Our target is the flagellar protein FliL from Desulfovibrionaceae: MRHATLPRLLAALLVCLLWPQAGHTQADAVVRGGTAVYPGLDVNIADGGRLARLHIAFEAQCVDAPSAQMAASPQTREAILLFLRDKTATELATVPGKRQFKQDLMAVMNKAMGGPRVVRLYFLQLVVL

We start from this antibody Fv, with heavy (H:) and light (L:) chains each numbered sequentially: VH: EVQLVQSGAEVKKPGSSVKVSCKASGYDFEYSLMHWVRQAPGQGLEWIGEIVFRSGRTNYNQKFKDRATLTVDKSTSTAYMELSSLRSEDTAVYYCARYYPEDGTGVGTDIWGQGTLVTVSS VL: DIQMTQSPSSVSASVGDRVTITCKASQGIDLDLAWYQQKPGKSPKLLIYAAGNLQSGVPSRFSDSGSGTDFTLTISSLQPEDFATYFCQQDYYGRITFGGGTKVEIK

Predicted structure:
Amino acid sequence: MRHATLPRLLAALLVCLLWPQAGHTQADAVVRGGTAVYPGLDVNIADGGRLARLHIAFEAQCVDAPSAQMAASPQTREAILLFLRDKTATELATVPGKRQFKQDLMAVMNKAMGGPRVVRLYFLQLVVL
Amino acid sequence: EVQLVQSGAEVKKPGSSVKVSCKASGYDFEYSLMHWVRQAPGQGLEWIGEIVFRSGRTNYNQKFKDRATLTVDKSTSTAYMELSSLRSEDTAVYYCARYYPEDGTGVGTDIWGQGTLVTVSS
Amino acid sequence: DIQMTQSPSSVSASVGDRVTITCKASQGIDLDLAWYQQKPGKSPKLLIYAAGNLQSGVPSRFSDSGSGTDFTLTISSLQPEDFATYFCQQDYYGRITFGGGTKVEIK
């Protein structure tokens, strides 16, 4: 009984290990009340003639729970990812560049949502690796 | 003109409650977050909590969560802070302050109410 | 919660002096710092937001510097109207804390 199930457990494990992942999808946003939580987004960005990796984790506090759902939607996430891909390591290396980035991200989200529904962004991580 | 106008000074006995009002005008308050802050005489600033105007969702300083209640009345554009079980150490000026991220205000509160003195004495 | 340690607690200075006030955060707060001026009997007035941004109508003699944990407010040439108490404020995690304040007294 136990030995006869080992091949099936190995096959189930291999199927889980081979589970199709469409190009390393970004972590999904989680809605917590009136807040959309982005636990981690990663994109490659330009660093002169080479690539760097931008990692952000942030929370978007919204005017209400429906707005938080919109902030976490695939459409808003796509707008965020496009915005992140346009950044350079050079611009994010400076204090003014980081400040502008935070303000611009909020504007991108609100534009994607069709109004000023994000009231505050709170960054947990903003790192260029 | 953006304004936050608070209710007048109050004298209260220990054990009672106070409700301070803060009427907003001159901006779209539904897309804003309101902070409440107090200042005891000769002391620094102490955050009580915040409220999202549109949803009524609140976040409190742990020190106050059992005694403070923040509410909004959308029909009058007015925020309220109620503090119960008053003690003499609750004597302070109470402020409402707007967090409204317009034109580069990413962190900070750009408009403050005039303050409401609450005196708790027997 | 993030503690903001502000120093000095008071300073006596003459008109024209450079005054420097520091705030230290107990952990990194990136740029999520604001500076306020409060005159006796008045509500606080925002001077600088999101570290480095001078609020409209604030004189250019006010500036700040720093990021992460260490922040400084500078008044380059003190004026009589700058007699006030100054506070820093963080809101990095959405739980606001203030520095203890620095009272600037004019000799």

Every structure and binding outcome here is a computed prediction, with no experiment behind it.

The first mutant pairs H:R54I with L:G94F, and it leaves the binder's predicted hold on the target looser. In the start, H:Arg54 in CDR-H2 rests against target Val63 and forms a salt bridge with target Asp64, while L:Gly94 in CDR-L3 only grazes target Arg120 and Tyr122. The mutant cannot be placed reliably, so we can't tell whether the lost charge or the added ring matters more. The start remains our working design.

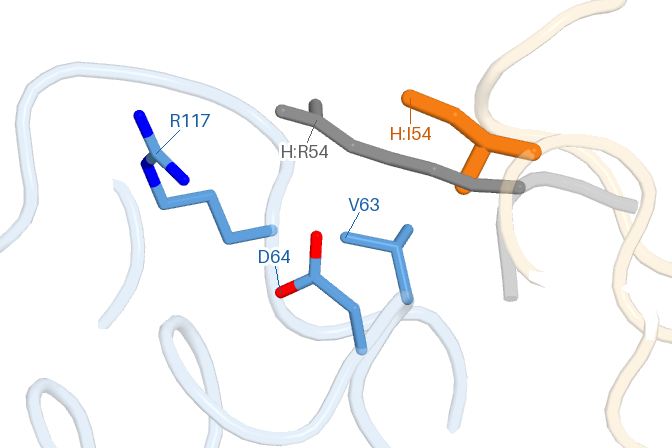
H:R54I, with the old side chain in gray, the new one in orange, and target Val63, Asp64 and Arg117 in blue. Throughout, dashed lines are the polar contacts of just the one model drawn; only those that persist from model to model count as bonds in the text.

The L:D30R mutant is predicted to bind the target far worse. L:Asp30, in CDR-L1, makes a salt bridge with Lys102 on a target helix. We have no trustworthy structure with the arginine, but reversing the charge probably turns that attraction into repulsion. We keep the aspartate.

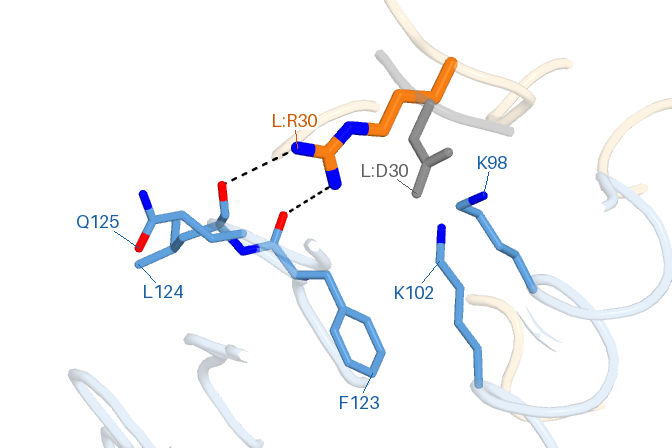
L:D30R, with target Lys98, Lys102 and the stretch from Phe123 to Gln125.

Following H:Y31F, the modelled complex shows essentially unchanged binding. H:Tyr31 in CDR-H1 lies against target Val63 and Pro116, and phenylalanine does the same, while nearby H:Leu33 picks up a contact with target Val119. The hydroxyl seems to add little in this arrangement, but removing it brings no advantage, so tyrosine stays.

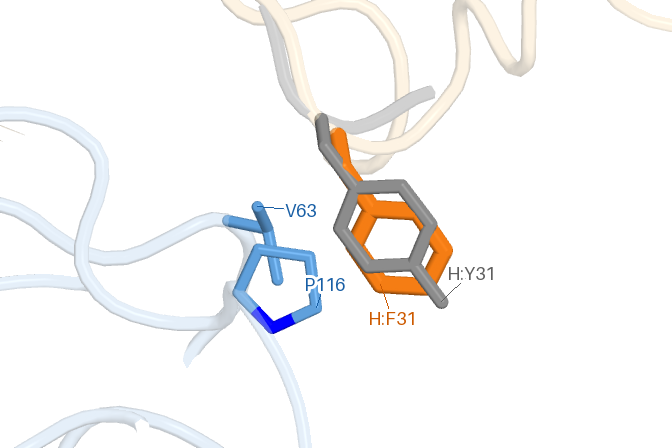
H:Y31F beside target Val63 and Pro116.

H:R54F, on its own, loosens the predicted grip on the target. A phenyl ring could in principle cover target Val63, but it cannot replace the arginine's salt bridge to target Asp64. That loss, or the ring's rigid bulk, may be the cost, though no dependable binding geometry emerges to settle it. We set this mutant aside.

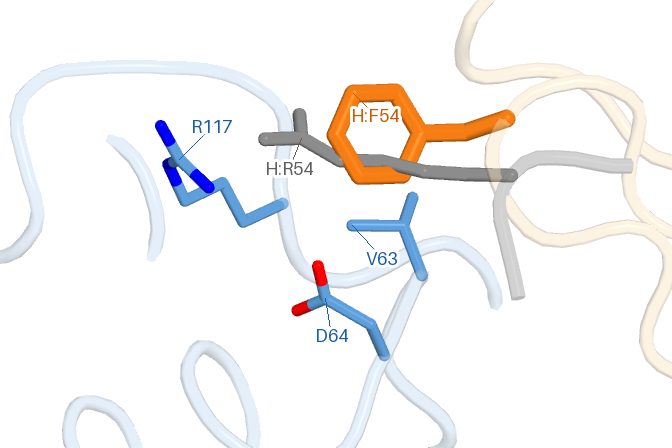
H:R54F, shown with target Val63, Asp64 and Arg117.

The mutant combining H:Y31A and L:D30G is expected to bind far worse. It removes both the ring that meets target Val63 and Pro116 and the carboxylate that pairs with target Lys102, and its position on the target becomes uncertain. Either loss could hurt, and we can't separate them. The working design is still the start.

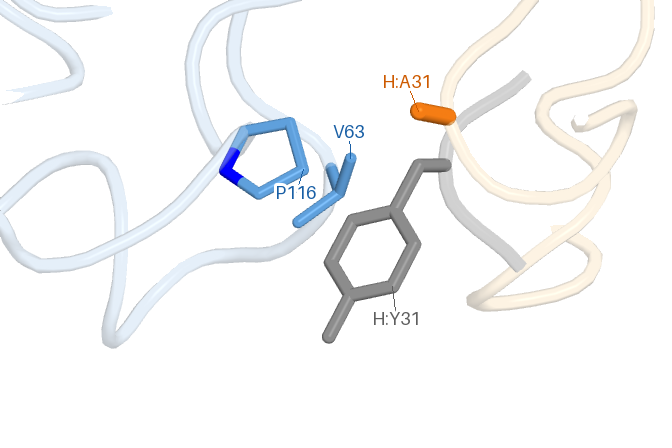
H:Y31A, with target Val63 and Pro116.

After H:L33S and H:R54M together, the complex shows severely impaired binding in the prediction. H:Leu33, in CDR-H1, lightly touches target Gln61, Val119 and Arg120, and serine is much smaller and more polar. Methionine keeps a long, flexible chain at H:54 but has no charge to offer target Asp64. Those are plausible costs, but we have no reliable structure in which to check them, and neither substitution is kept.

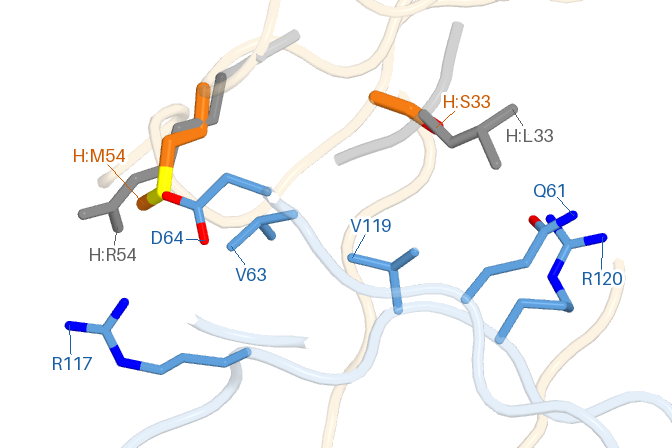
H:L33S and H:R54M, with target Gln61, Val63, Asp64, Arg117, Val119 and Arg120.

H:R57Q leaves the computed hold on the target tighter. This CDR-H2 arginine sits against target Gly33, whereas the glutamine just brushes target Gly34. Over on the light chain, the backbone of L:Gly94 gains a hydrogen bond to target Tyr122. Perhaps a shorter, neutral side chain lets the Fv settle more comfortably, since its own contact hardly explains the gain. This becomes the working design.

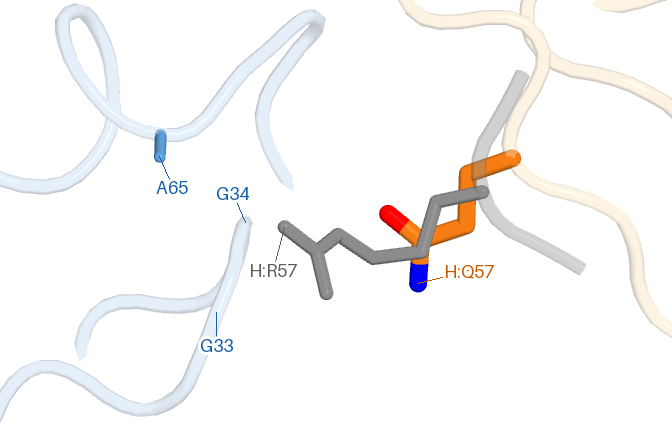
H:R57Q near target Gly33, Gly34 and Ala65.

The mutant with H:R54L and L:Y92W is predicted to bind about as well as that new working design. The leucine gives up the salt bridge but lies against target Val63 and Asp64, and it removes a positive charge from the vicinity of target Arg117. In CDR-L3, tryptophan skims target Tyr122 and Phe123, much as tyrosine does. So the salt bridge appears dispensable, at least in this background and with this companion substitution. We carry neither forward.

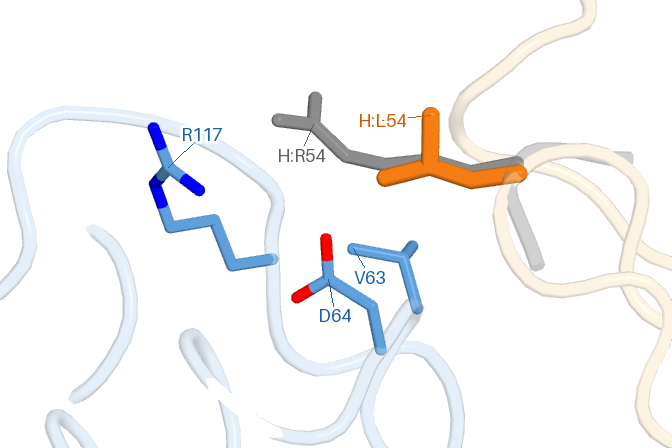
H:R54L alongside target Val63, Asp64 and Arg117.

Following H:Q57R and L:G94S, the modelled complex shows impaired binding. The restored arginine returns to target Gly33. The serine keeps the backbone hydrogen bond to target Tyr122 and adds side-chain bonds to that residue and target Arg120, while L:Asp91 and L:Tyr92 gain hydrogen bonds to target Tyr122 and the backbone of target Phe123, respectively. Extra hydrogen bonds, then, don't guarantee a better design. Undoing the glutamine is a likely cost, but the serine's own effect is unresolved. We stay with H:Gln57 and L:Gly94.

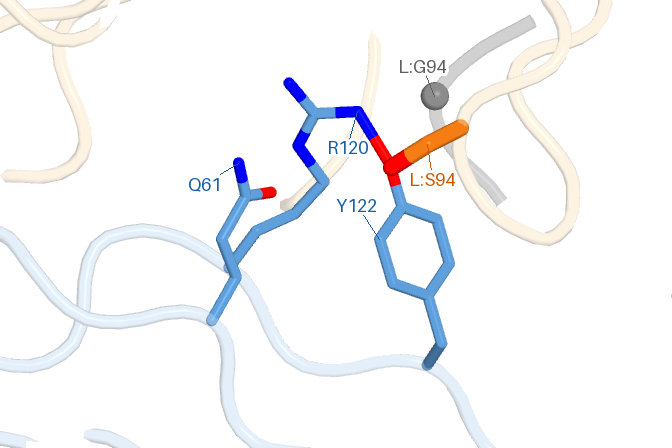
L:G94S, with target Gln61, Arg120 and Tyr122.

H:Y31M leaves the predicted hold about where it was. In the working design, the tyrosine leans on target Pro116, and methionine reaches both that proline and target Val63. Meanwhile H:Gln57 gains a hydrogen bond to the backbone of target Gly34, and H:Thr105 meets target Lys102. A flexible hydrophobic chain can apparently stand in for the ring, but with no net benefit, so we retain tyrosine.

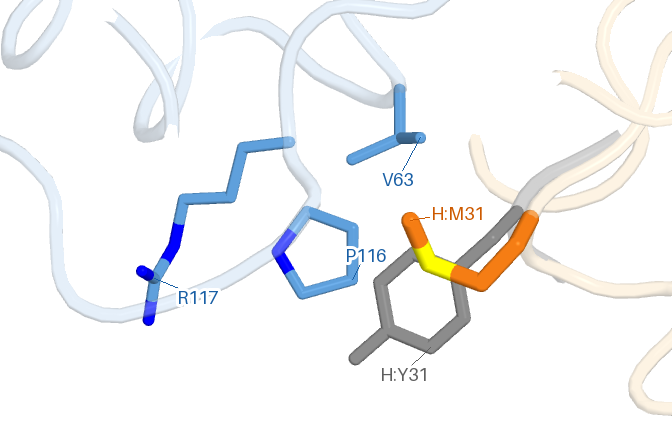
H:Y31M with target Val63, Pro116 and Arg117, the old binder overlaid on the new pose.

The L:Y92L mutant is computed to bind about equally well. The tyrosine makes only glancing contact with target Tyr122 and Phe123, and the leucine has no persistent contact at all. This side chain seems to contribute little, which fits the earlier mutant containing tryptophan. The working design doesn't change.

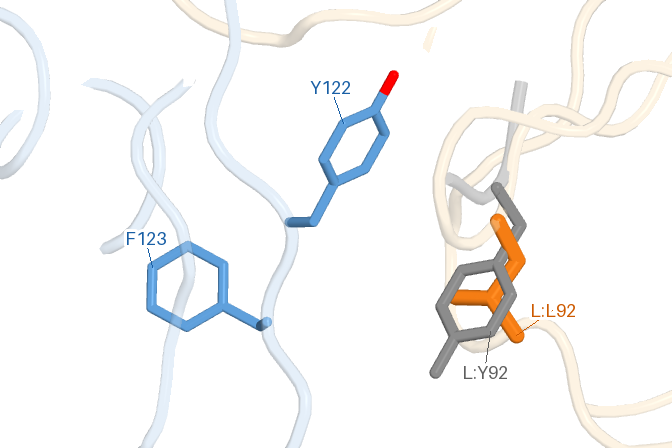
L:Y92L near target Tyr122 and Phe123.

With L:N53K, the complex shows improved binding in the prediction. This CDR-L2 asparagine hydrogen-bonds to target Arg99 and Gln103. Lysine loses those bonds and simply lies along target Arg99, which hardly looks favorable for two positive side chains. But elsewhere, L:Ala50 comes against that same arginine, and L:Asp30 gains a salt bridge with target Lys98. The benefit may come from how the light chain now sits on the helix. The lysine joins H:Gln57 in the working design.

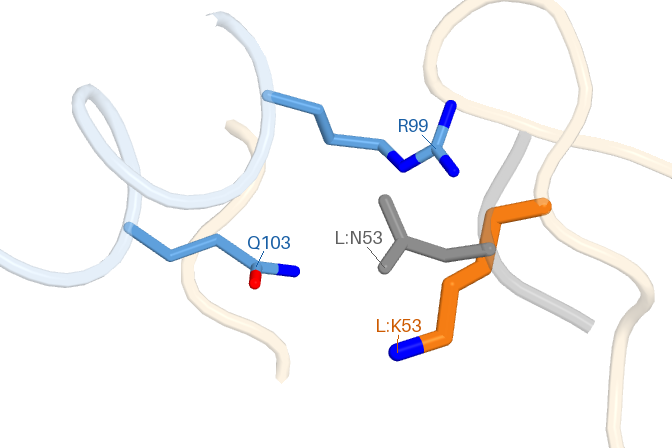
L:N53K beside target Arg99 and Gln103.

H:Y31W together with H:L33T leaves the modelled grip far looser. Tryptophan extends the contact from target Pro116 to target Val63 and Arg117, but threonine scarcely reaches target Val119, where leucine makes solid contact. H:Ser55 also loses a hydrogen bond to the backbone of target Val63, and L:Asp30 loses its bridge to target Lys98. The pair seems to disturb the fit of both chains, although we can't assign that to either substitution. Both are dropped.

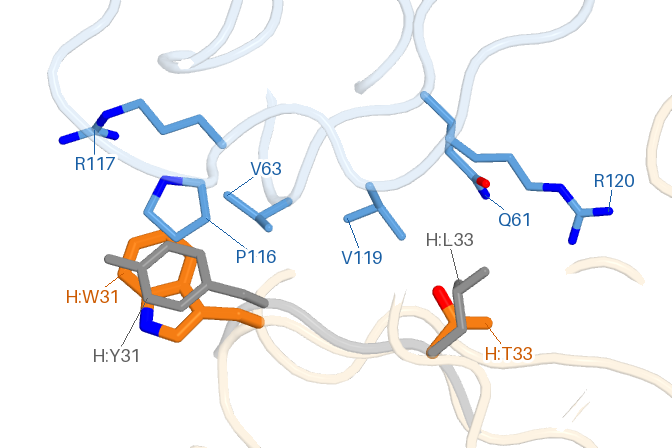
H:Y31W and H:L33T, with target Gln61, Val63, Pro116, Arg117, Val119 and Arg120.

The mutant carrying H:F53A and H:T105G is predicted to bind better. At H:53, in CDR-H2, neither phenylalanine nor alanine keeps in contact with the target. In CDR-H3, H:Thr105 rests on target Gln103, and the glycine only brushes target Gln103 and Met106. The new contacts appear at H:Tyr31, which now hydrogen-bonds to target Asn110 and the backbone of target Val118, and lies against target Val119. Trimming bulk may let the heavy-chain loops reseat, though neither substitution can take the credit alone. Both enter the working design.

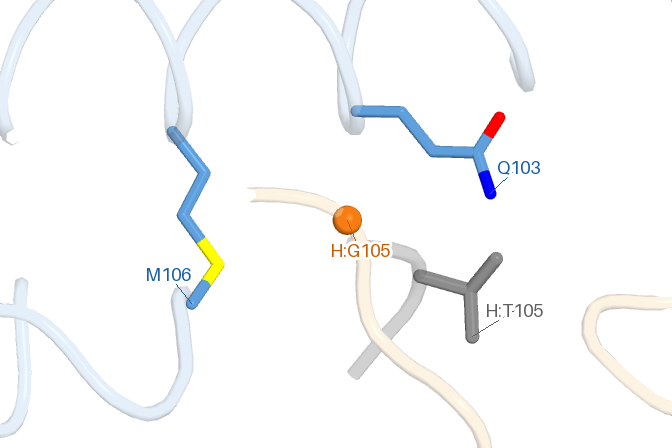
H:T105G with target Gln103 and Met106, the old binder overlaid on the new pose.

Following H:L33H, the computed complex shows weaker binding. Histidine keeps the leucine's contact with target Val119 and adds target Gln61. Around it, H:Tyr31 reaches target Val63, H:Tyr99 bonds to the backbone of target Val119, and L:Asp32 pairs with target Arg120. However, H:Glu50 loses its own salt bridge to that arginine, and H:Ser55 loses its hydrogen bonds to the backbone of target Val63. Those CDR-H2 interactions appear to be worth more than their replacements, so leucine stays.

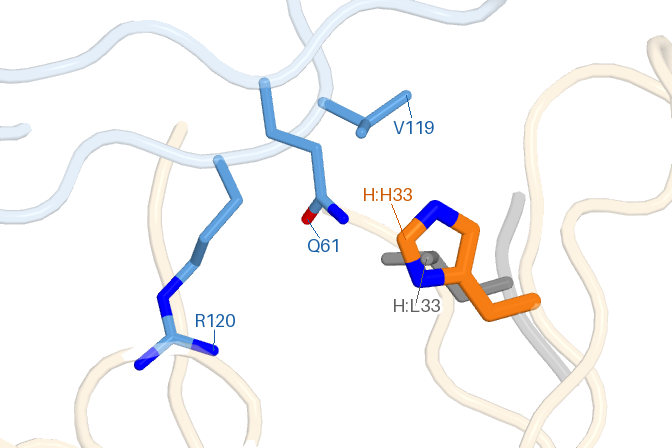
H:L33H, with target Gln61, Val119 and Arg120.

The best design overall carries H:F53A, H:R57Q, H:T105G and L:N53K. It is predicted to bind far better than the start, and its interface is modelled with confidence.

Here is its sequence: VH: EVQLVQSGAEVKKPGSSVKVSCKASGYDFEYSLMHWVRQAPGQGLEWIGEIVARSGQTNYNQKFKDRATLTVDKSTSTAYMELSSLRSEDTAVYYCARYYPEDGGGVGTDIWGQGTLVTVSS VL: DIQMTQSPSSVSASVGDRVTITCKASQGIDLDLAWYQQKPGKSPKLLIYAAGKLQSGVPSRFSDSGSGTDFTLTISSLQPEDFATYFCQQDYYGRITFGGGTKVEIK

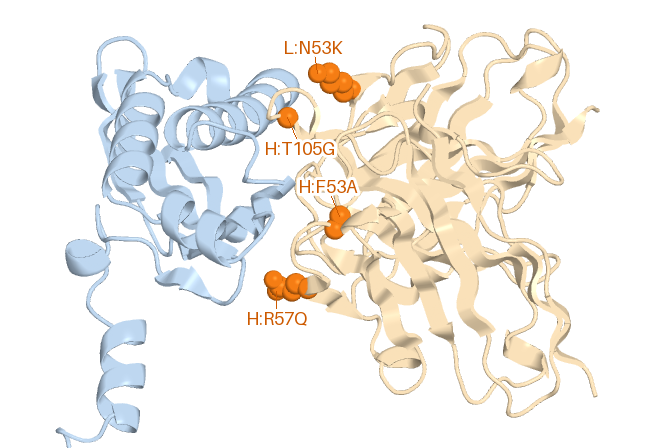
The whole final complex, with the target in pale blue, the binder in pale orange, and the side chains that differ from the start as orange spheres.

So what does FliL want from a binder? Along its helix, the predictions favor an acidic side chain at L:30, facing target Lys98 and Lys102. Beside it, hydrophobic L:Leu31 covers target Val95, and CDR-L2 gathers around target Arg99, with lysine preferred to asparagine at L:53. On the strands, H:Glu50 and L:Asp91 supply negative charge to target Arg120, H:Tyr99 lies against that arginine, H:Pro101 meets target Val119, and L:Tyr93 covers target Tyr122 and Leu124. For these strand contacts and L:Leu31, our evidence is structural only, since no mutant varies them.

Around the target's loops, the predictions favor a sizeable side chain at H:31. Phenylalanine and methionine serve in earlier backgrounds, but tyrosine can also hydrogen-bond to target Asn110. They favor leucine at H:33 against target Val119, H:Ser55 bonded to the backbone of target Val63, glutamine over arginine at H:57, and small residues at H:53 and H:105, taken as a pair. Arginine suits H:54, opposite target Asp64, although leucine is tolerated in one combination.

What the predictions disfavor is a positive charge at L:30, phenylalanine at H:54, and probably polar replacements at H:33, where only histidine is tested alone. They also caution against adding contacts at the expense of the salt bridges and backbone hydrogen bonds that appear to seat the two chains.